Interviewer: The binder covers a surface made of two helical stretches and an N-terminal loop of its target, a four helix bundle protein. The binder is a 65-residue miniprotein.

The target sequence: MVKINRFEDLVAWQEARKLTNMVYWSCSGKDLSLENQIKRSAVSVMANIAEGFGRFGLRDSRQFYVTARGSVAETQSHLYVMLDSKYIDEIKFTRLYEQSRSVYKILNGLISQTVKLINRNSNN

The starting binder: DARRLLNWLFNARVSKDPKYAKIAGELIKSMPPDIAKVASAALAAIKRGDDDEAERLEDELIEMI

This is the structural model for those sequences.
Amino acid sequence: MVKINRFEDLVAWQEARKLTNMVYWSCSGKDLSLENQIKRSAVSVMANIAEGFGRFGLRDSRQFYVTARGSVAETQSHLYVMLDSKYIDEIKFTRLYEQSRSVYKILNGLISQTVKLINRNSNN
Amino acid sequence: DARRLLNWLFNARVSKDPKYAKIAGELIKSMPPDIAKVASAALAAIKRGDDDEAERLEDELIEMI
């Protein structure tokens, strides 16, 4: 019998992990300050998804997922700086940005589902 | 239980990976008939790529649990 009991089973987390790995592999040491910032925001997406899953209350879970979505947007903003500074080319930028859009969209779905569950529990 | 089934239906819809649809299908077999009916319809919509109908049926499932 297969059960979802772990944050590793969430597609949102798996796609955030993929984004984070792609971010790390795109960093070449040319600008440590910028690279540390984008790494931190990407890692924060993963961490907030995992923490939201582990929360007992659905309202706490929602807040962590919202924070994760904000960290995706921060990662996207940093990707533009890396592109404009020529640290990554347009091909790498497009791949990273498309992965970040996928994570953002999945998080929107996860947040929406969590809100609906909150509202159902409130009516019970 | 039905919340775990909901999570696997969500995984199947957002990933488009057949392995999640297979897992959801196995969980449906252990559900009460009313839940199994709605979840089976949601899974069928996911398999044909009708994400709007799948999401509507997932919402219906949420109201049932």

How do they meet?

Designer: The binder's first helix lies against the target's Asp9 and Val11 and a patch formed by Ile106, Gly109 and Leu110. Its fourth helix meets the target's Lys116, Leu117 and Arg120. All structures and outcomes here are computed predictions, unverified by measurement.

Interviewer: Each round mutates the binder, building on the best design so far. I'm tempted to drop methionine in place of Arg4. Would I miss a better binder?

Designer: Yes, keep it; predicted binding improves. Arg4, in the first helix, packs against the target's Lys3. Methionine retains that contact and adds Asn5. Removing a positive charge beside a lysine probably helps. Met4 carries forward.

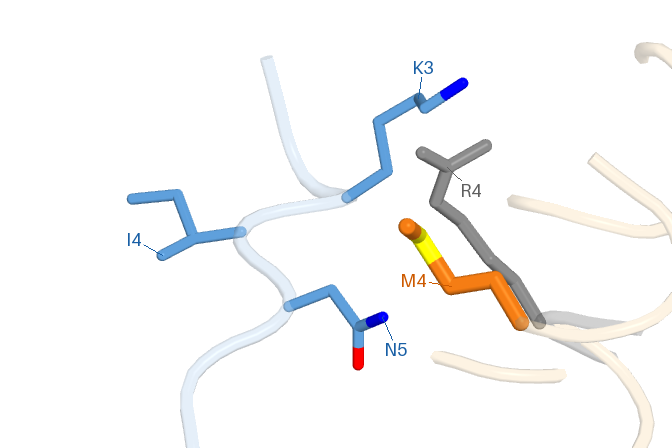
Methionine in place of Arg4 near the target's Lys3 and Asn5, with the old side chain gray, the new orange and target residues blue. Here and below, any dashes link polar atoms that lie close in one sampled model; some don't hold up in repeat predictions, and the text doesn't count them.

Interviewer: Evaluate tryptophan in place of Asn11 with valine in place of Ile23: better, worse or equivalent?

Designer: Far worse, by prediction, with no reliable placement on the target. Asn11 hydrogen-bonds to the backbone of the target's Asp9 and Val11, while Ile23, in the second helix, grazes its Val2. Losing the amide is my suspicion, but the mutations aren't separated.

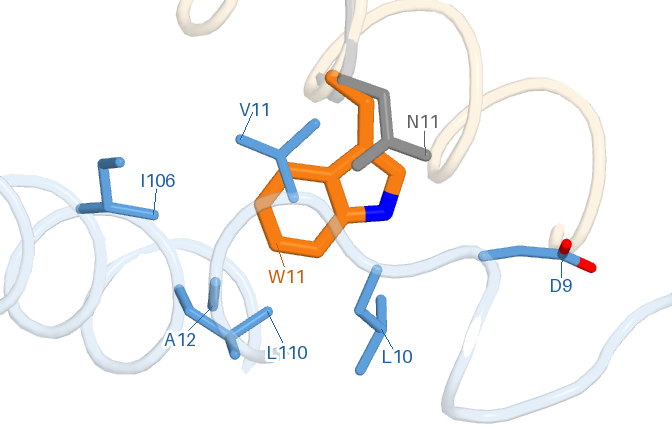
Tryptophan in place of Asn11, overlaid on the earlier pose near the target's Asp9 and Val11.

Interviewer: Judge methionine in place of Phe10: does binding drop?

Designer: Yes, predicted binding drops sharply. Both side chains touch the target's Ile106, Gly109 and Leu110, and the binder's Ile23 even gains Lys3, so contacts alone don't explain it. Perhaps a flat, rigid ring covers the space over glycine better than a flexible chain.

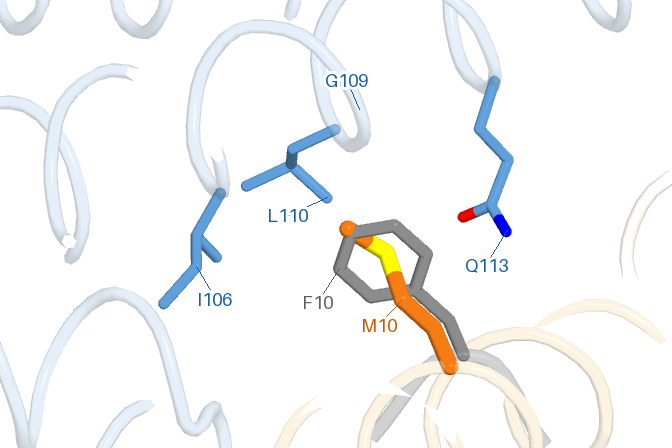
Methionine in place of Phe10, by the target's Ile106, Gly109 and Leu110.

Interviewer: Would skipping tyrosine in place of Trp8 with glutamine in place of Asn11 cost me a better binder?

Designer: No, it is predicted to bind worse. Tyrosine trades tryptophan's packing on the target's Asp9 for a hydrogen bond to the Ile4 backbone. Glutamine preserves asparagine's backbone bonds and adds the target's Leu10. The lost tryptophan packing may outweigh the gains, though either mutation could be responsible.

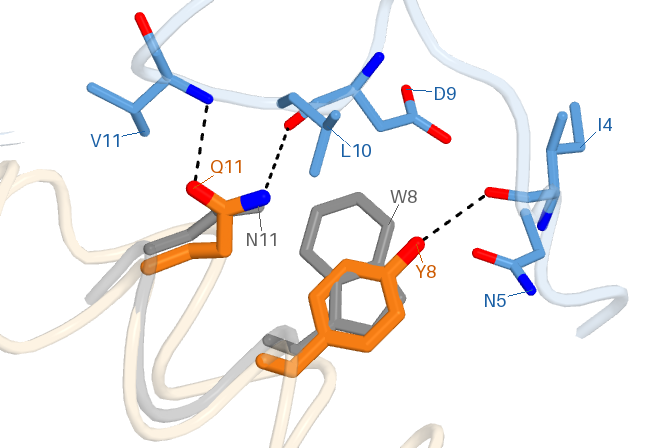
Tyrosine in place of Trp8 and glutamine in place of Asn11, near the target's Ile4, Asp9 and Val11.

Interviewer: Histidine in place of both Asn11 and Leu27: better, worse or equivalent?

Designer: Much worse in the prediction, and the pose is uncertain. Histidine's ring may not reproduce the amide's backbone bonds. Leu27, in the second helix, also gives up a nonpolar side chain that rests on the target's Lys3, so blame is unclear.

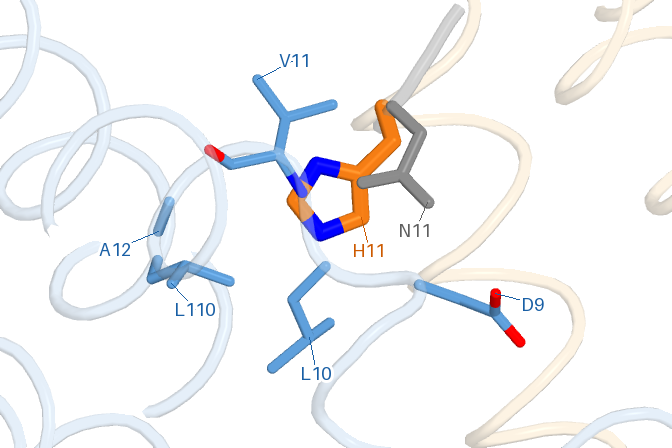
Histidine in place of Asn11, beside the target's Asp9, Leu10 and Val11.

Interviewer: Does binding fall with glutamate in place of Trp8?

Designer: Yes, the modelled binding falls. Glutamate loses the packing on the target's Asp9 and only brushes Lys3. The binder's Arg3 and Leu6 gain contacts elsewhere without compensating. A broad ring probably suits this spot better than an acid near another acid.

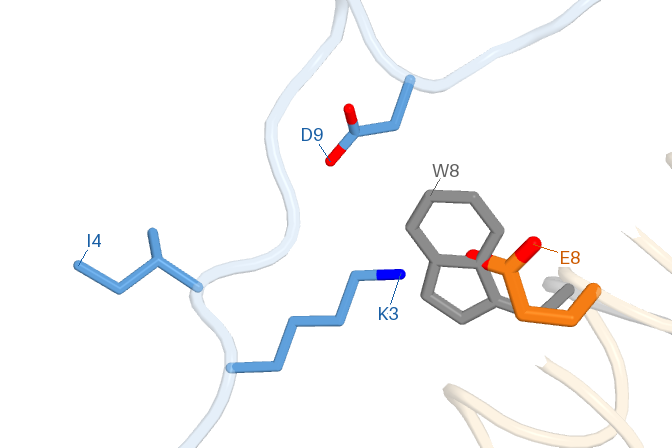
Glutamate in place of Trp8, near the target's Lys3 and Asp9.

Interviewer: Would I lose a better binder by omitting aspartate in place of Glu58 with tyrosine in place of Ile62?

Designer: No, expected binding is far poorer, with no dependable pose. Both sit in the fourth helix. Glu58 hardly reaches the target's Gln113, but Ile62 nestles against Lys116, Leu117 and Arg120. Tyrosine may be too bulky there, although aspartate could also weaken the helix.

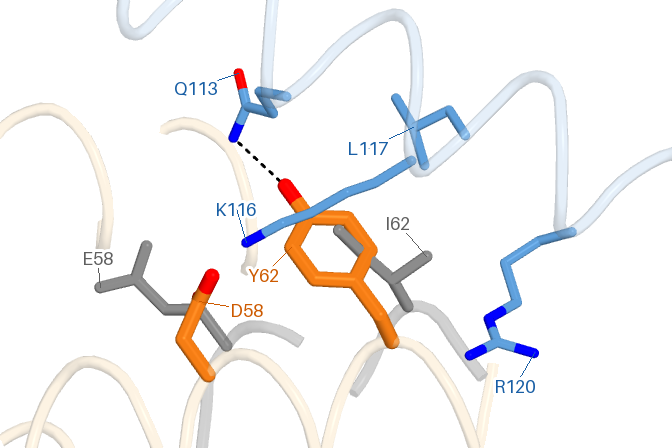
Aspartate in place of Glu58 and tyrosine in place of Ile62, near the target's Gln113, Leu117 and Arg120.

Interviewer: How do you rate valine in place of Phe10?

Designer: A far worse binder, as modelled, and its position is unresolved. Valine is hydrophobic but short, and probably cannot span the target's Ile106, Gly109 and Leu110 as the ring does.

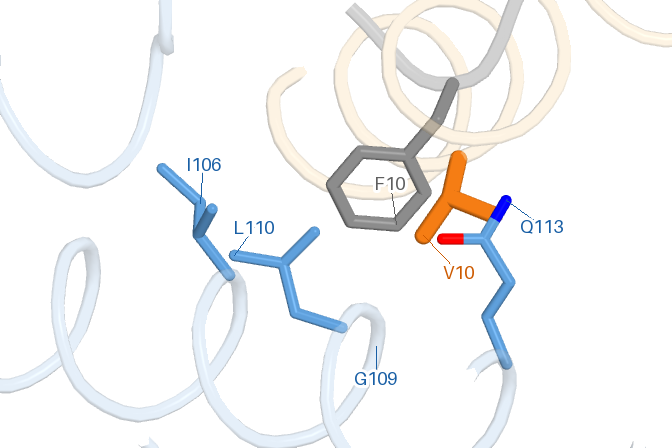
Valine in place of Phe10, near the target's Ile106, Gly109 and Leu110.

Interviewer: Judge methionine in place of Leu6: does binding decline?

Designer: No, predicted binding holds about steady. Leucine lightly touches the target's Gln113 and Leu117, and methionine just Gln113. This edge position seems to accept a similarly sized nonpolar chain. Leu6 stays.

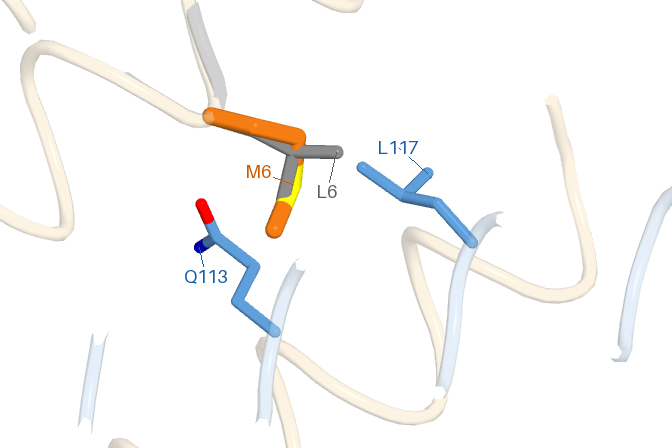
Methionine in place of Leu6, near the target's Gln113 and Leu117.

Interviewer: I'm inclined to discard alanine in place of Val14 with glutamate in place of Asp59. Would that be a loss?

Designer: No, predicted binding declines steeply. Alanine still touches the target's Val11 and Ile106, and glutamate keeps the salt bridge to its Lys116. The unchanged partners leave this unexplained, though alanine may fill the hydrophobic gap less fully.

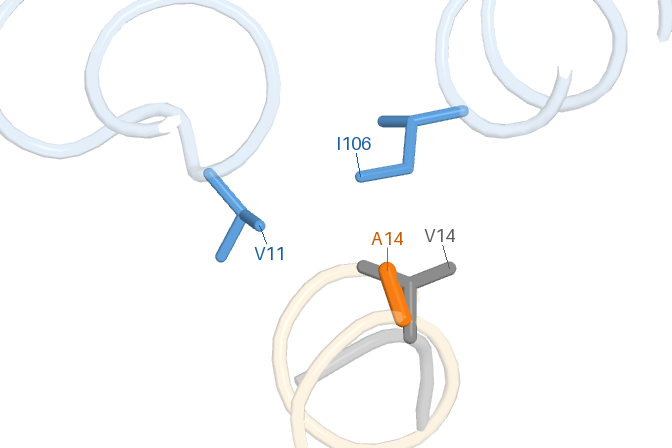
Alanine in place of Val14, by the target's Val11 and Ile106.

Interviewer: Evaluate alanine in place of Leu6 with phenylalanine in place of Trp8.

Designer: Predicted to be far worse, without a trustworthy pose. Both side chains shrink, plausibly leaving less surface against the target's Gln113 and Leu117 on one side of the helix and Asp9 on the other.

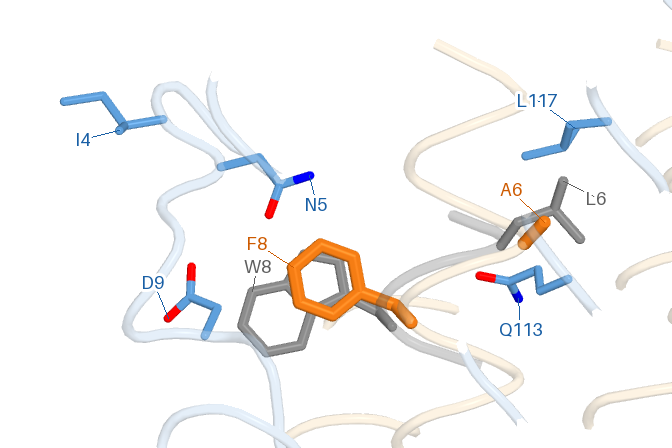
Alanine in place of Leu6 and phenylalanine in place of Trp8, near the target's Asp9, Gln113 and Leu117.

Interviewer: Does binding suffer with glutamine in place of Phe10 and alanine in place of Val14?

Designer: Yes, severely in the prediction, and no clear pose emerges. The original residues both pack on the target's Ile106. Making one polar and the other small probably strips the hydrophobic cover from that patch.

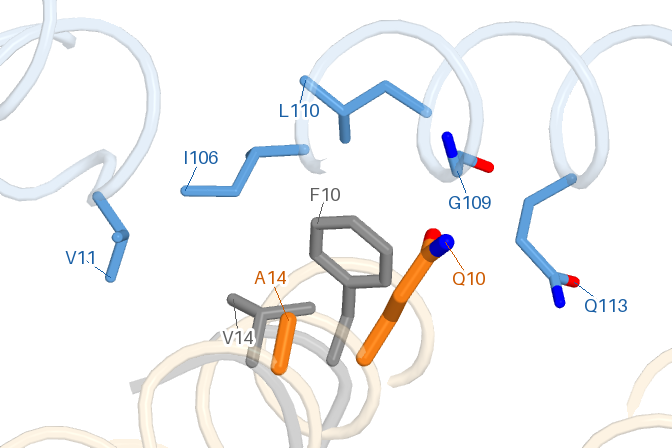
Glutamine in place of Phe10 and alanine in place of Val14, near the target's Val11, Ile106 and Leu110.

Interviewer: Suppose I drop leucine in place of Asn7 with glutamine in place of Asn11. Do I miss a better binder?

Designer: Yes, it is predicted to bind better. Asn7 only skims the target's Asn5 and Phe53, whereas leucine packs on its Leu10. Glutamine reaches Leu10 too, while keeping the backbone bonds to Asp9 and Val11. Together they likely bury that leucine better, and both carry forward. This hints that tyrosine was the trouble in the earlier glutamine pairing.

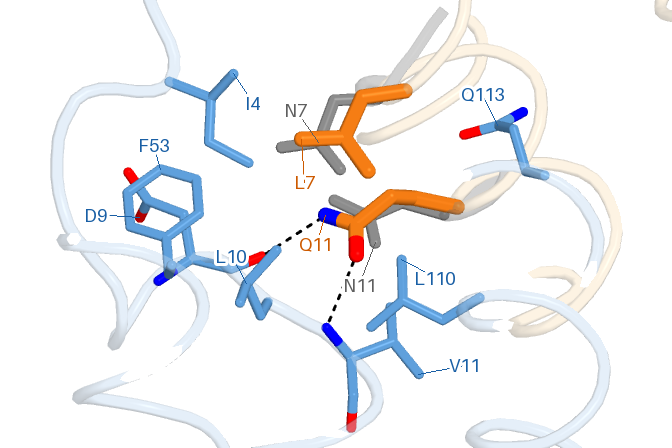
Leucine in place of Asn7 and glutamine in place of Asn11, around the target's Asp9, Leu10 and Val11.

Interviewer: Alanine in place of Arg3 with lysine in place of Leu7: better, worse or equivalent?

Designer: Much worse, computationally. Alanine loses arginine's light contact with the target's Leu58 and Leu117. Lysine packs on the target's Ile4 instead of Leu10. A charge probably suits these nonpolar neighbours poorly, but its effect isn't isolated.

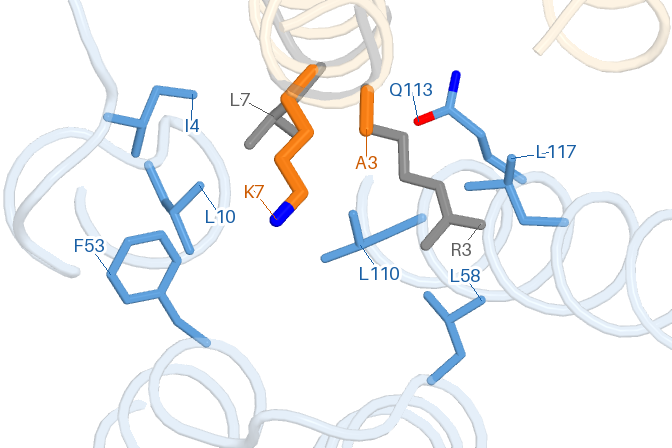
Alanine in place of Arg3 and lysine in place of Leu7, near the target's Ile4, Leu10 and Leu58.

Interviewer: Judge tyrosine in place of Glu58 with aspartate in place of Ile62: does binding drop?

Designer: Yes, predicted binding plunges, and the placement is doubtful. Aspartate might seem a match for the target's Lys116 and Arg120, but isoleucine packs against those residues and Leu117. That spot may need nonpolar packing more than charge, though tyrosine near the target's Gln113 could also interfere.

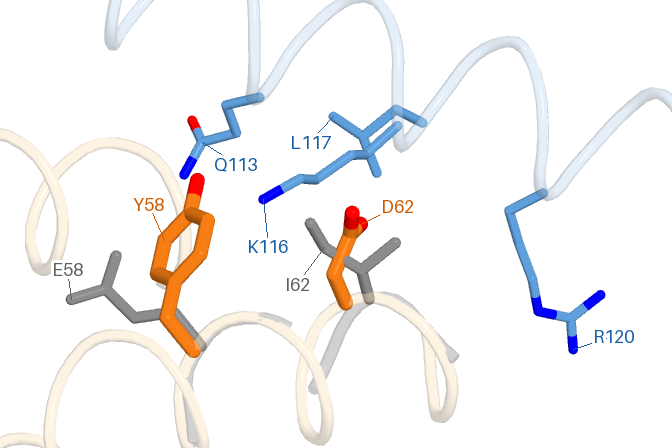
Tyrosine in place of Glu58 and aspartate in place of Ile62, overlaid on the earlier pose near the target's Gln113, Lys116 and Arg120.

Interviewer: Would leaving out tyrosine in place of Leu6 with valine in place of Leu7 forfeit a better binder?

Designer: No, it is expected to bind far worse, with no settled pose. Tyrosine may crowd the target's Gln113 and Leu117, while valine, shorter and less helix-friendly, may fall short of its Leu10.

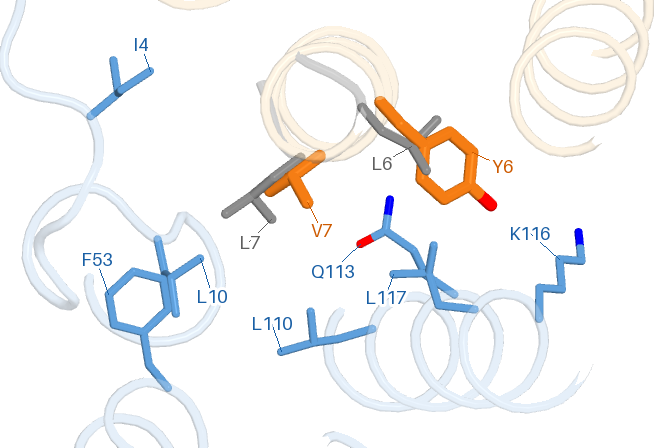
Tyrosine in place of Leu6 and valine in place of Leu7, near the target's Leu10, Gln113 and Leu117.

Interviewer: Evaluate alanine in place of Ser15.

Designer: About equivalent, by prediction. Either small side chain rests on the target's Val11, so the hydroxyl seems dispensable. Ser15 remains.

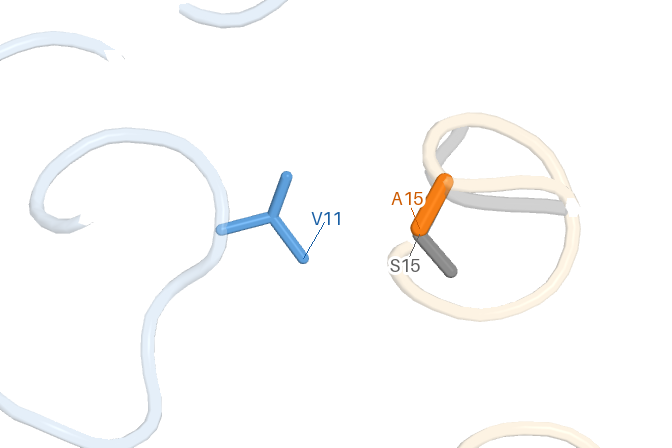
Alanine in place of Ser15, beside the target's Val11.

Interviewer: Does binding weaken with phenylalanine in place of Trp8 and valine in place of Phe10?

Designer: Yes, greatly, as modelled. Phe8 keeps the target's Asp9 and swaps Ile4 for Leu10. Val10 keeps Gly109 and gains Gln113, but loses Ile106 and Leu110. The binder's Gln11 also loses its bond to the Asp9 backbone, and Val14 leaves the target's Val11, suggesting the helix shifts.

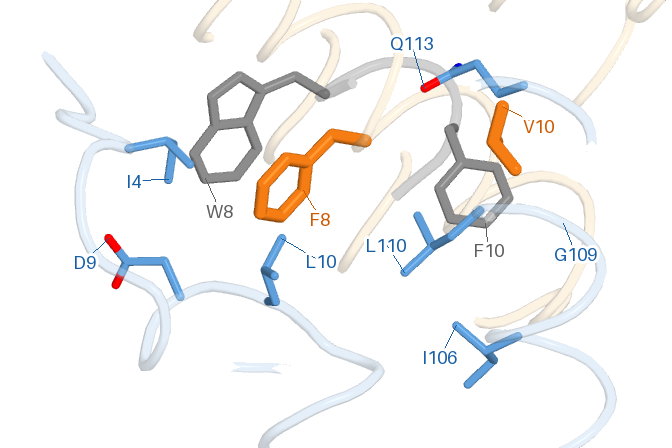
Phenylalanine in place of Trp8 and valine in place of Phe10, near the target's Asp9, Ile106 and Leu110.

Interviewer: I'm tempted to drop glycine in place of Ala39 with glutamine in place of Glu63. Would I miss a better binder?

Designer: Yes, keep it; predicted binding improves. Position 39, in the third helix, has no steady target contact either way. Glutamine gives up Glu63's salt bridge and backbone hydrogen bond with the target's Arg120, retaining only a glancing touch. The contacts don't explain the gain, and neither mutation can be credited alone. Both carry forward.

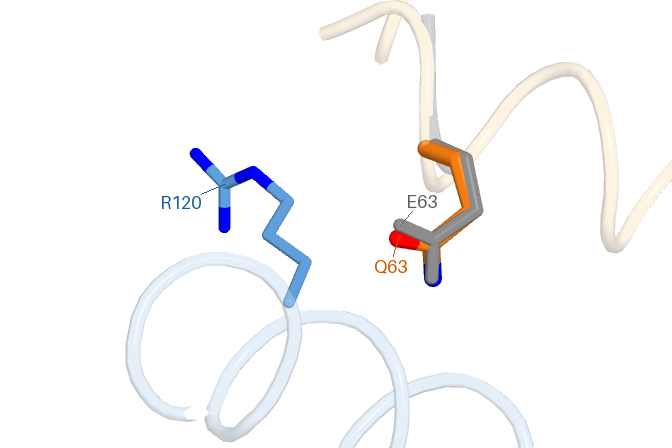
Glutamine in place of Glu63, beside the target's Arg120.

Interviewer: Which design is best overall?

Designer: That one, with Met4, Leu7, Gln11, Gly39 and Gln63. It is predicted to bind far better than the start, with a confidently modelled interface.

Its sequence: DARMLLLWLFQARVSKDPKYAKIAGELIKSMPPDIAKVGSAALAAIKRGDDDEAERLEDELIQMI

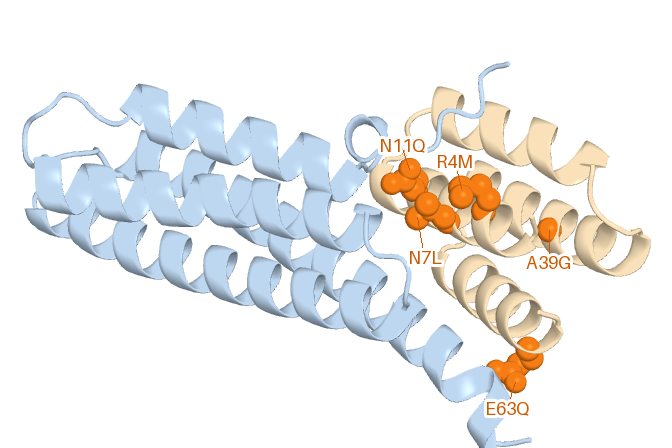
The final complex, target pale blue and binder pale orange, with side chains that differ from the start as orange spheres.

Interviewer: What does this target want from a binder?

Designer: The predictions favor a first helix anchored by aromatic rings: Phe10 over the target's Ile106, Gly109 and Leu110, and Trp8 against its Asp9. They also favor uncharged methionine at binder position 4, beside the target's N-terminal loop. Positions 6 and 15 allow conservative swaps.

With less certainty, because these mutations come in pairs, they favor an amide at position 11 for the target's Asp9 and Val11 backbone, leucine at 7 against its Leu10, valine at 14 between its Val11 and Ile106, and isoleucine at 62 against its Leu117. The binder's Asp59 keeps a salt bridge to the target's Lys116, but the one from position 63 to Arg120 appears unnecessary.

They argue against shrinking either aromatic anchor, putting rings at 11 or 62, or introducing charge at 7, 8 or 62. Even touching the same target residues is no guarantee, since the shape of the side chain seems to matter too.